Designing a nanobody against a death-on-curing family toxin

The target, a death-on-curing family toxin from a type II toxin-antitoxin system of Gammaproteobacteria: MGNQDGLNDVFLIAAKYAMAIGTAHAFSDANKRTGLAVCLEYLSLNDFEIERDNEKLADAMVDLVLGELPEEWFADILYALWLEEQKTS

The starting binder, a nanobody of 126 residues: QVQLVESGGGLVQAGGSLRLSCAVSGRISSTYGIGWFRQAPGKEREFVATIDLLFDRLLYADSVKGRFTISRDTAKNMVFLQMNSLKIEDTALYYCAVALIRYEEDVVPEENVKYWGQGTQVTVSS

Predicted complex (target, then binder):
């Protein structure tokens, strides 16, 4: 995880969007896809582009919505995915 | 739900080798890691080695680096721990475990474990 409060805030805020939208009044697959899309768009607007067709992220989103994965851990996964993509360019 | 069944423990001479197996039944989300913990007599249970399923990152406790190798067979849904150059200090009950692993952490605390196996005894004699 980065040492800057601003960096931690960006990924945590993105995770909060994923959670809030993914668990909103309807528990459908559409809500999960929308929540994840908003999450990734927020990250993109803050210059953190993550590959959208990521099976790992889909699994994490399911676990987040089910309450099996805390938001802070979801944020850690988002940061890790972005960081790994920087290594491979 | 998820079951972890260890095998391969036993009695072995110091300097010898042993291979532990963990058969996994049920589905484990890719957000977890899987690996091994151990508990020596009179000590707390400690992390030995894990595979991060999300990134395939391997982690080893400092005490076993260079001697133990963790691997997995995805087709058979199994995880293995190859233990070489065994020392008397390696004597312990070895547990297969499924746990949450922080991306930039190099140890896995016991409180992160979601599922435990029953344990398999490894005894190293002089």
């Amino acid at each position: 995880m980065g040492n800057q409060d601003g960096l931690n805030d960006v990924f945590l805020i993105a995770a909060k969007y994923a959670m809030a939208i993914g668990t909103a009044h309807a528990f459908s697959d559409a809500n999960k896809r929308t929540g994840l899309a908003v999450c990734l768009e927020y990250l993109s607007l803050n210059d953190f582009e993550i590959e959208r067709d990521n099976e790992k992220l889909a699994d994490a989103m399911v676990d987040l919505v089910l309450g099996e994965l805390p938001e802070e851990w979801f944020a850690d996964i988002l940061y890790a995915l972005w960081l790994e993509e920087q290594k491979t360019s | 739900q998820v079951q972890l069944v260890e095998s391969g423990g036993g009695l072995v001479q110091a300097g010898g080798s042993l291979r532990l197996s963990c058969a996994v039944s049920g589905r484990i989300s890719s957000t977890y890691g899987i690996g091994w913990f151990r508990q020596a007599p009179g000590k707390e249970r400690e992390f030995v080695a894990t595979i991060d399923l999300l990134f395939d990152r391997l982690l080893y406790a400092d005490s076993v680096k260079g001697r133990f190798t963790i691997s997995r067979d995805t087709a058979k849904n199994m995880v293995f721990l190859q233990m070489n150059s065994l020392k008397i200090e390696d004597t312990a009950l070895y547990y297969c475990a499924v746990a949450l692993i922080r991306y930039e952490e190099d140890v896995v605390p016991e409180e992160n474990v979601k599922y435990w196996g029953q344990g398999t005894q490894v005894t190293v004699s002089s």

The site is a largely helical, acid-rich surface. The binder's CDR1 loop meets target D59 and D63, CDR2 lies against target K56 and the helix from I77 to E84, and CDR3 reaches target E68, W73, D76 and residues farther along that helix. Numbering is sequential along each chain and follows no antibody scheme.

All structures here are computed, and so are the binding outcomes drawn from them; nothing is measured. Each mutant is built from the best design so far, the incumbent, and compared with it.

The first swap, I101V, shortens a CDR3 residue that only grazes target W73. Would this mutant improve on the starting design?

Prediction: No, it is a lateral change, and the start remains the incumbent. Valine brushes target W73 and D76, while binder N112 loses its packing on W73. A methyl group probably matters little at so marginal a contact.

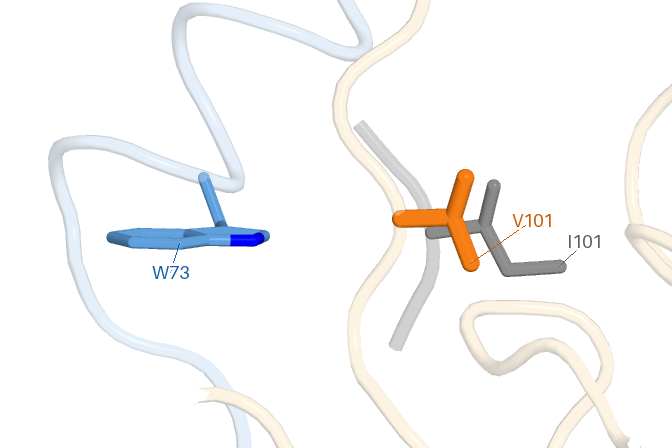
I101V near target W73, with the old side chain gray, the new one orange and target residues blue. The close-ups each come from a single predicted structure, whose polar contacts are dashed; some don't hold up in repeat predictions, and the text doesn't count them.

Binder E104, also in CDR3, makes glancing contact with target M1, Y79 and L83. Would you expect E104I to help the binder engage the target?

Prediction: No, engagement seems unaffected, and the incumbent stays. Isoleucine just reaches target D76, and binder Y103 loses hydrogen bonds to target D76 and E84.

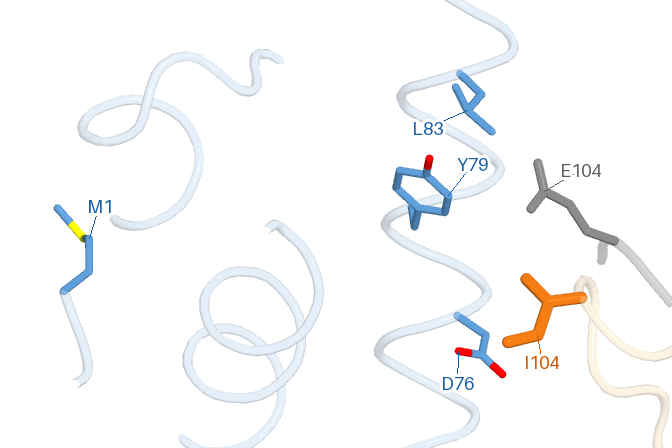
E104I with target M1, D76, Y79 and L83.

In CDR3, Y103 rests against target A80, L83 and E84, hydrogen-bonds to E84 and K87, and bonds to D76 through its backbone. Would you expect Y103V to destabilise the complex?

Prediction: No, the complex is likely stabilised, and this mutant becomes the incumbent. Valine packs against target I77. Binder S30 adds packing and a backbone hydrogen bond with target D59, and binder Y32 bonds to target E68, although binder T31 and N112 lose packing. The smaller residue may let the loops settle more favorably.

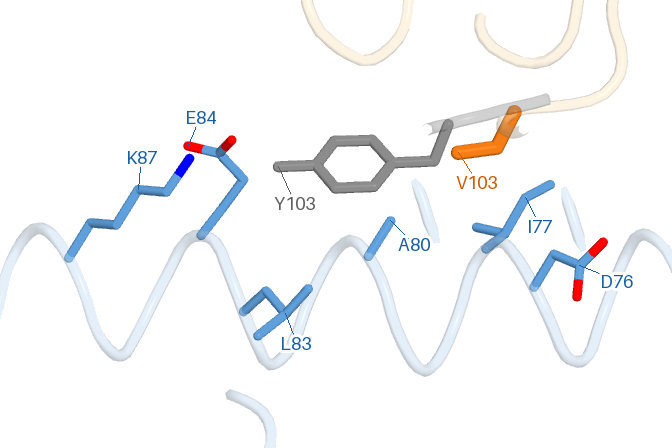
Y103V with target D76, I77, A80, L83, E84 and K87.

R27 in CDR1 forms a salt bridge with target D59, and N112 in CDR3 now only skims target W73. Would a mutant carrying both R27E and N112Y improve on the incumbent?

Prediction: No, it is a setback, and neither swap is kept. Binder E27 has no lasting contact, and S30 loses its backbone bond to target D59. There is new packing, including binder Y112 on target W73. Reversing a charge beside an acidic patch is a plausible cause, but the two swaps cannot be separated.

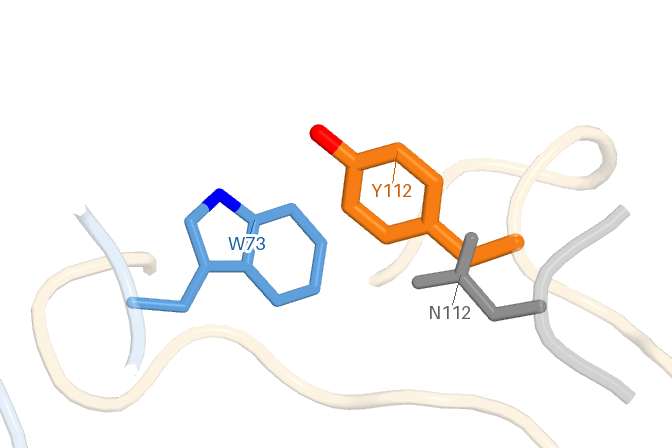
N112Y beside target W73.

T31 in CDR1 sits against target A60 and hydrogen-bonds to target D63. Would you expect T31S to help engagement?

Prediction: No, engagement looks much the same, so the incumbent holds. Serine keeps the bond but gives up the packing. Binder R27 gains a salt bridge to target E55, and binder S30 meets target K56. The hydroxyl seems to be the useful part of threonine here.

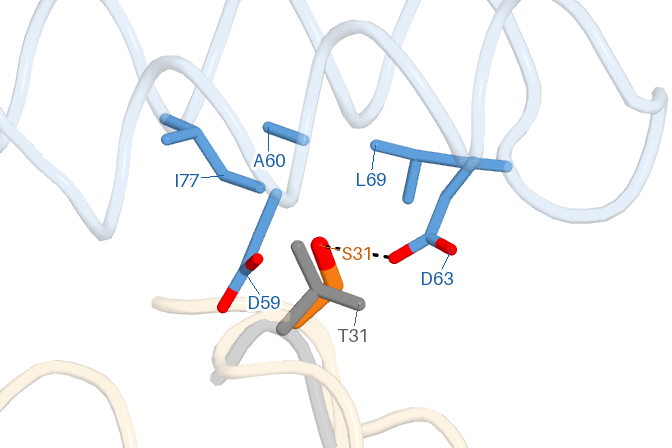
T31S with target D59, A60, D63, L69 and I77.

L54 in CDR2 nestles against target K56 and I77, and its backbone hydrogen-bonds to K56. Would you expect L54W to destabilise the complex?

Prediction: Yes, the complex is likely destabilised, and leucine stays. The mutant cannot be placed reliably on the target, so its contacts are unknown. Tryptophan may be too bulky for the space leucine fills.

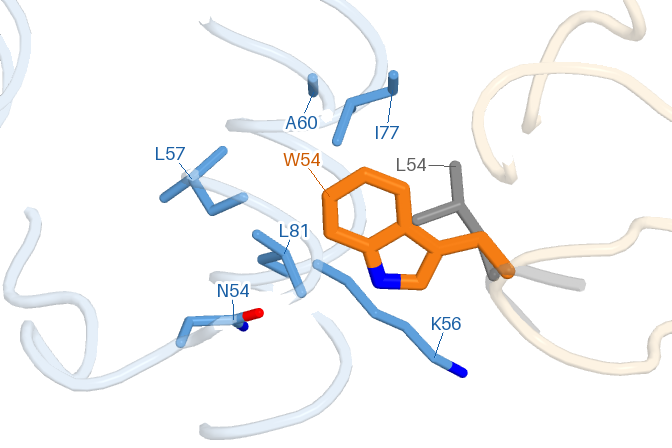
L54W with target K56, L57, A60, I77 and L81.

T31Y puts an aromatic ring where binder threonine touches target A60 and D63. Would trading the incumbent for this mutant be an improvement?

Prediction: No, it is a step back, and the swap is dropped. No dependable binding arrangement emerges. Tyrosine has a hydroxyl too, but probably holds it too far out to preserve the bond to target D63.

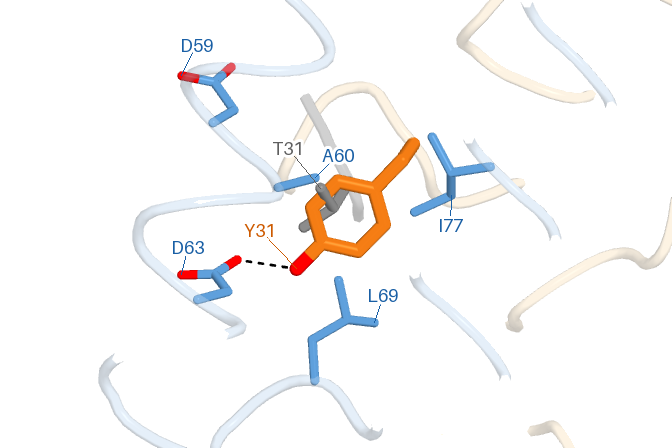
T31Y with target D59, A60, D63, L69 and I77.

T31R replaces the same threonine, and its hydrogen bond to target D63, with a long, positively charged side chain. Should that help the binder engage?

Prediction: No, it should hinder engagement severely, and threonine is retained. The binder's placement is uncertain. Although arginine complements nearby acids in charge, this position appears to have room only for a small residue.

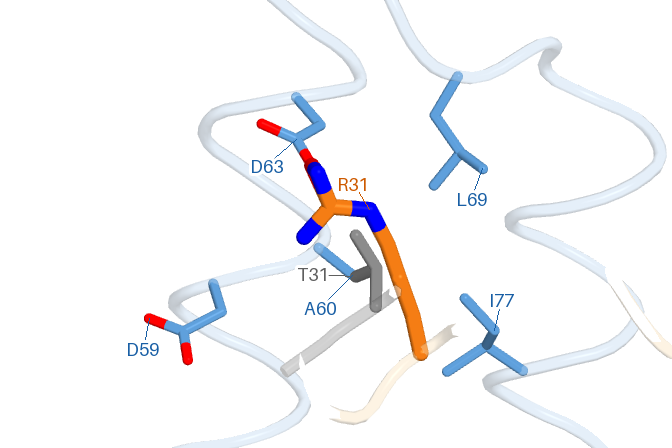
T31R with target D59, A60, D63, L69 and I77.

Y32 in CDR1 hydrogen-bonds to target E68. Would you expect Y32N to destabilise the complex?

Prediction: No, stability likely stays the same, as does the incumbent. Asparagine finds no steady partner, but binder S30 and T31 gain packing on target K56 and I77, respectively. Those gains may offset the lost bond.

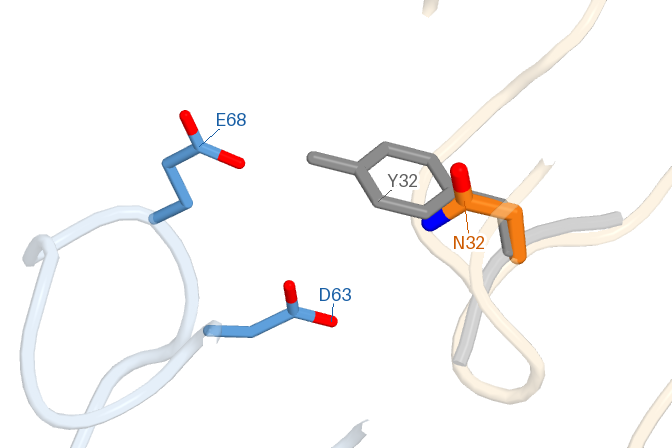
Y32N with target D63 and E68.

In the incumbent, binder E104 lies close to target D76, another negative charge. Would the E104S mutant make a better binder?

Prediction: Yes, it is an improvement, and E104S is carried forward. Serine hydrogen-bonds to target D76, and binder V103 now packs against that residue too. Relief of charge repulsion is the likely reason. That close approach arose with Y103V, which may explain why removing the charge earlier made no difference.

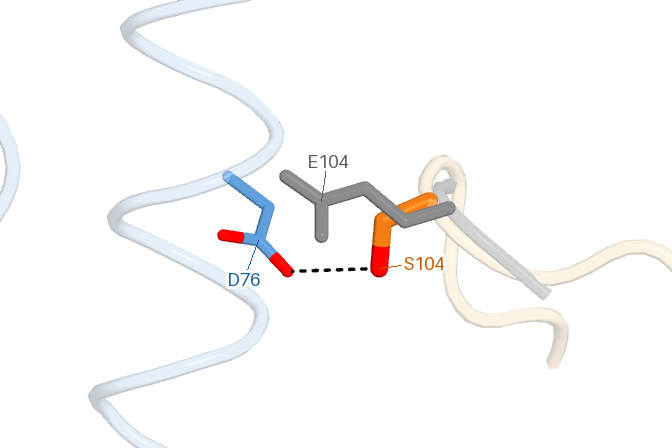
E104S beside target D76.

L100 in CDR3 lies against target L69 and W73. Would you expect L100F to help engagement?

Prediction: No, it should greatly hinder engagement, and the incumbent stands. The mutant has no convincing bound position. Phenylalanine is hydrophobic like leucine, so the trouble is probably the size and shape of its rigid ring.

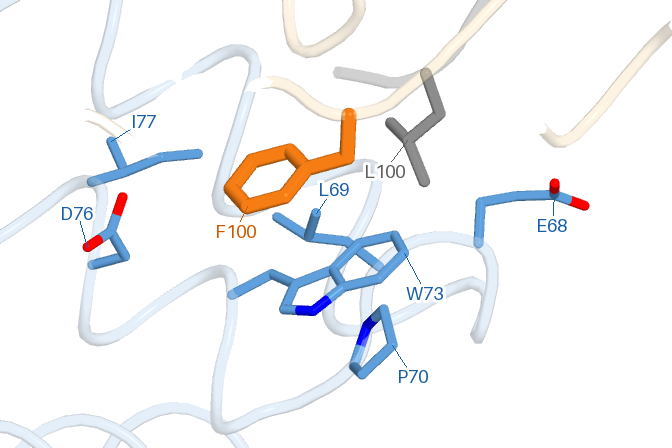
L100F with target E68, L69, P70, W73, D76 and I77.

The next mutant combines T31R, at the contact with target A60 and D63, and L100Y, at the contact with target L69 and W73. Would you expect the pair to destabilise the complex?

Prediction: Yes, the complex is likely much less stable, and both swaps are discarded. No reliable contacts can be read. T31R was already very costly alone, so this says little about L100Y itself.

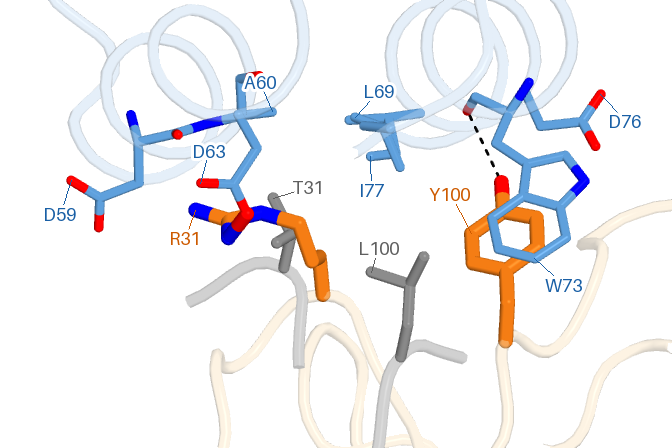
T31R and L100Y with target A60, D63, L69, W73 and neighbors.

S30 in CDR1 packs against target D59 and hydrogen-bonds to it through both backbone and side chain. Would S30Q improve on the incumbent?

Prediction: No, it is a sideways move, and serine stays. Glutamine keeps the packing and the backbone bond but lacks the side-chain bond, which therefore seems dispensable.

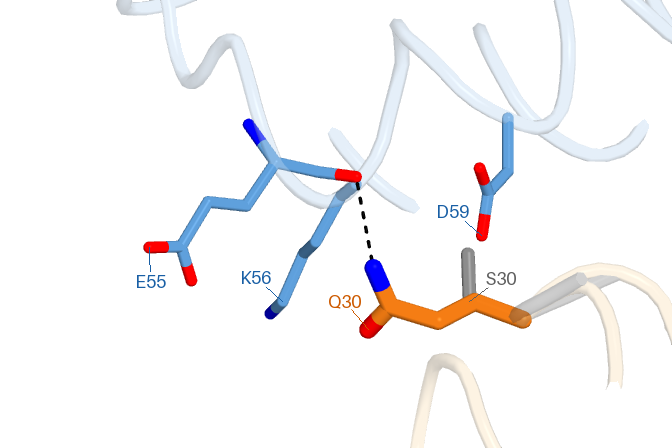
S30Q with target E55, K56 and D59.

Binder L100 touches target L69 and W73, while its CDR3 neighbor R102 lies on W73 and forms a salt bridge with target D76. Would L100Y together with R102K help engagement?

Prediction: No, engagement should suffer badly, and neither swap is adopted. The bound arrangement is unresolved. A ring at binder position 100 is suspect, given L100F, but losing arginine's flat charged group could also contribute.

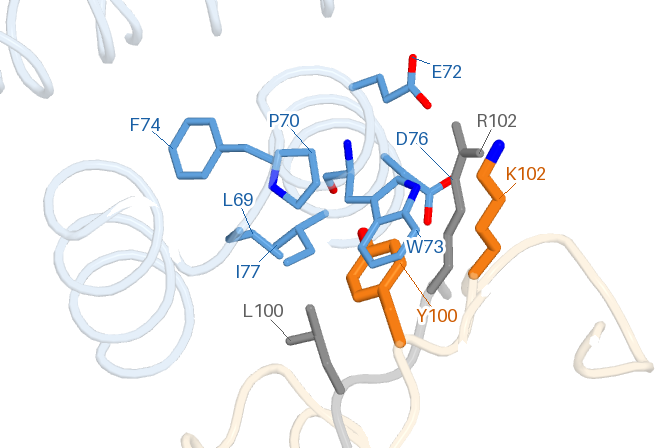
L100Y and R102K with target L69, W73, D76 and neighbors.

Binder S104 hydrogen-bonds to target D76. Would you expect S104I, which removes the hydroxyl, to destabilise the complex?

Prediction: No, stability is likely unchanged, and the incumbent keeps serine. Isoleucine packs against target M1 and D76. With two such different residues faring alike, the absence of negative charge probably matters more than the hydrogen bond.

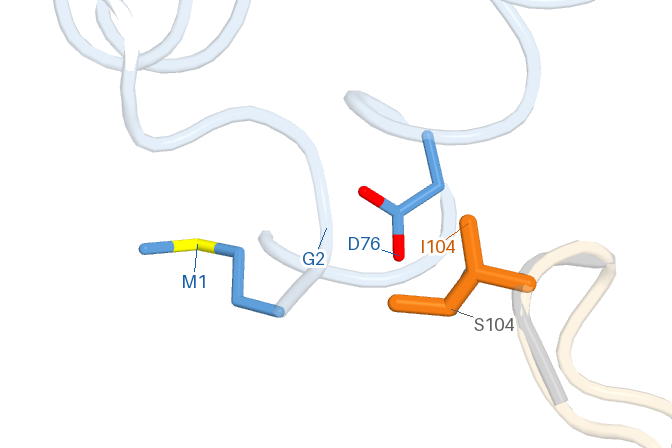
S104I with target M1, G2 and D76.

F55 in CDR2 covers target A80, L81 and E84. Would replacing the incumbent with the F55L mutant improve binding?

Prediction: Yes, it is a gain, and this mutant takes over. Leucine itself packs only against target E84, but binder S30, T31 and L54 gain packing on target K56, I77 and L81, respectively. Removing the ring may let CDR1 and CDR2 sit closer.

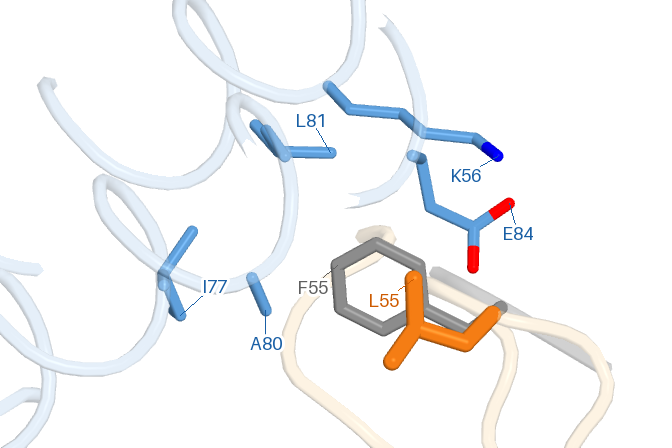
F55L with target K56, I77, A80, L81 and E84.

Binder V103 now rests on target D76 and I77. Would you expect V103Y, restoring the original residue in this altered setting, to help engagement?

Prediction: No, it should hinder engagement, so valine remains. Tyrosine packs against target I77 and A80 without regaining its original hydrogen bonds. Binder S30 gains a bond to the backbone of target K56, and binder L55 reaches target A80. The contacts alone do not explain the setback, though it agrees with the earlier preference for valine.

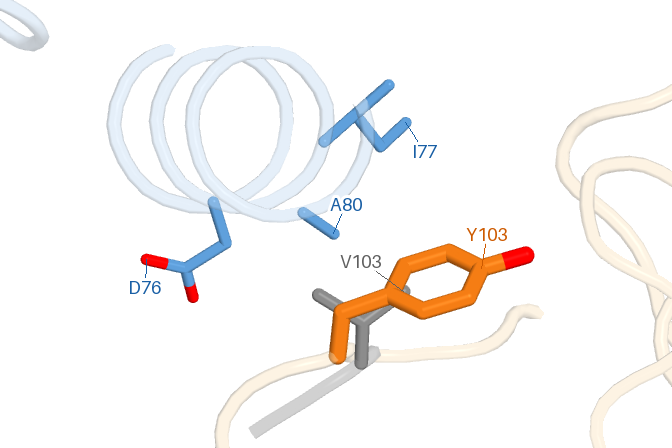
V103Y with target D76, I77 and A80.

Binder T31 now packs against target A60 and I77 and bonds to D63, while D52 in CDR2 has no consistent target contact. Would you expect T31S together with D52E to destabilise the complex?

Prediction: No, the complex is likely stabilised, and both swaps join the incumbent. Binder S31 keeps only the bond to target D63, binder E52 has no steady partner, and binder S104 loses its bond to target D76. These contacts leave the gain unexplained. T31S alone was neutral, but in an earlier incumbent, so neither swap can take the credit.

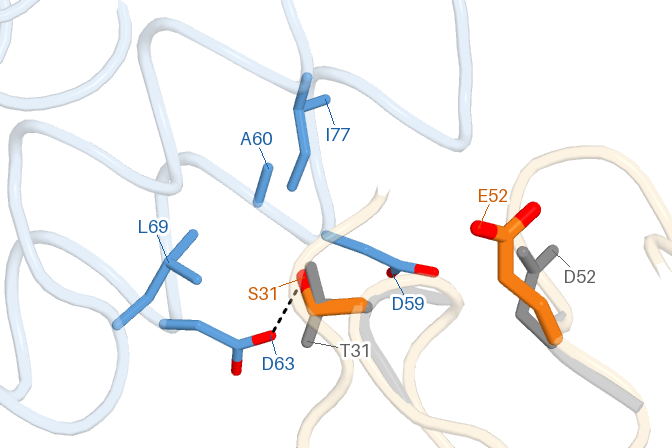
T31S and D52E with target D59, A60, D63, L69 and I77.

N112 in CDR3 lightly brushes target W73. Would the N112Q mutant improve on the incumbent?

Prediction: No, it is a lateral change, and asparagine stays. The longer glutamine does pack against target W73, but that contact apparently adds little.

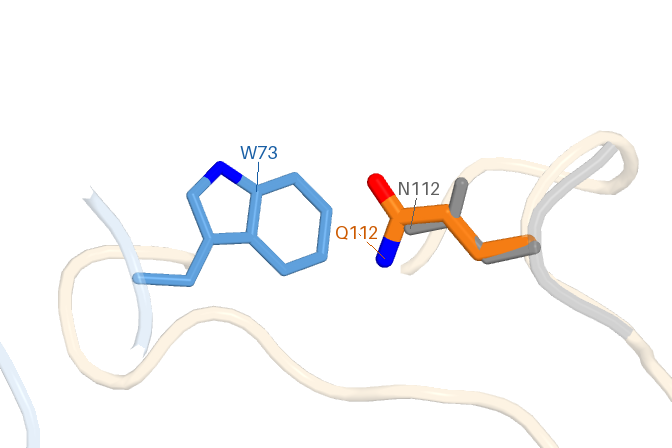
N112Q beside target W73.

The best design overall carries T31S, D52E, F55L, Y103V and E104S. Its predicted binding is far better than that of the start, and its interface is modelled with moderate confidence.

The final sequence: QVQLVESGGGLVQAGGSLRLSCAVSGRISSSYGIGWFRQAPGKEREFVATIELLLDRLLYADSVKGRFTISRDTAKNMVFLQMNSLKIEDTALYYCAVALIRVSEDVVPEENVKYWGQGTQVTVSS

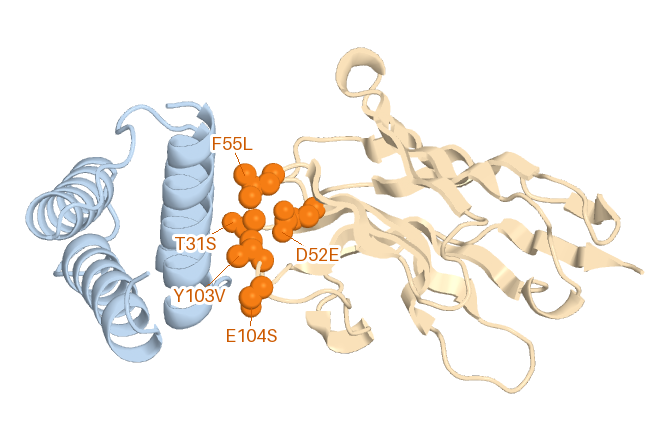
The final complex, with the target pale blue, the binder pale orange and side chains that differ from the start as orange spheres.

The predictions favor a binder that meets this target's acids with positive charges and hydrogen-bond donors. Binder R27 pairs with target E55 and D59, binder R102 with target D76, and binder K114 with target E68. The CDR1 serines at 29 to 31 bond to target D59 and D63. Binder position 31 appears to need a small hydroxyl-bearing residue, whereas 30, 32, 101 and 112 each tolerate the single swap tried.

For the hydrophobic contacts, the predictions favor modest aliphatic side chains: binder L54 against target K56, I77 and L81, binder L55 against target E84, binder L100 against target L69 and W73, and binder V103 beside target D76. With that valine in place, an uncharged residue is preferred at binder position 104. The choices to avoid in the binder are tyrosine or arginine at 31, the aromatic rings tried at 54, 55, 100 and 103, glutamate at 104 and, less certainly, a reversed charge at 27.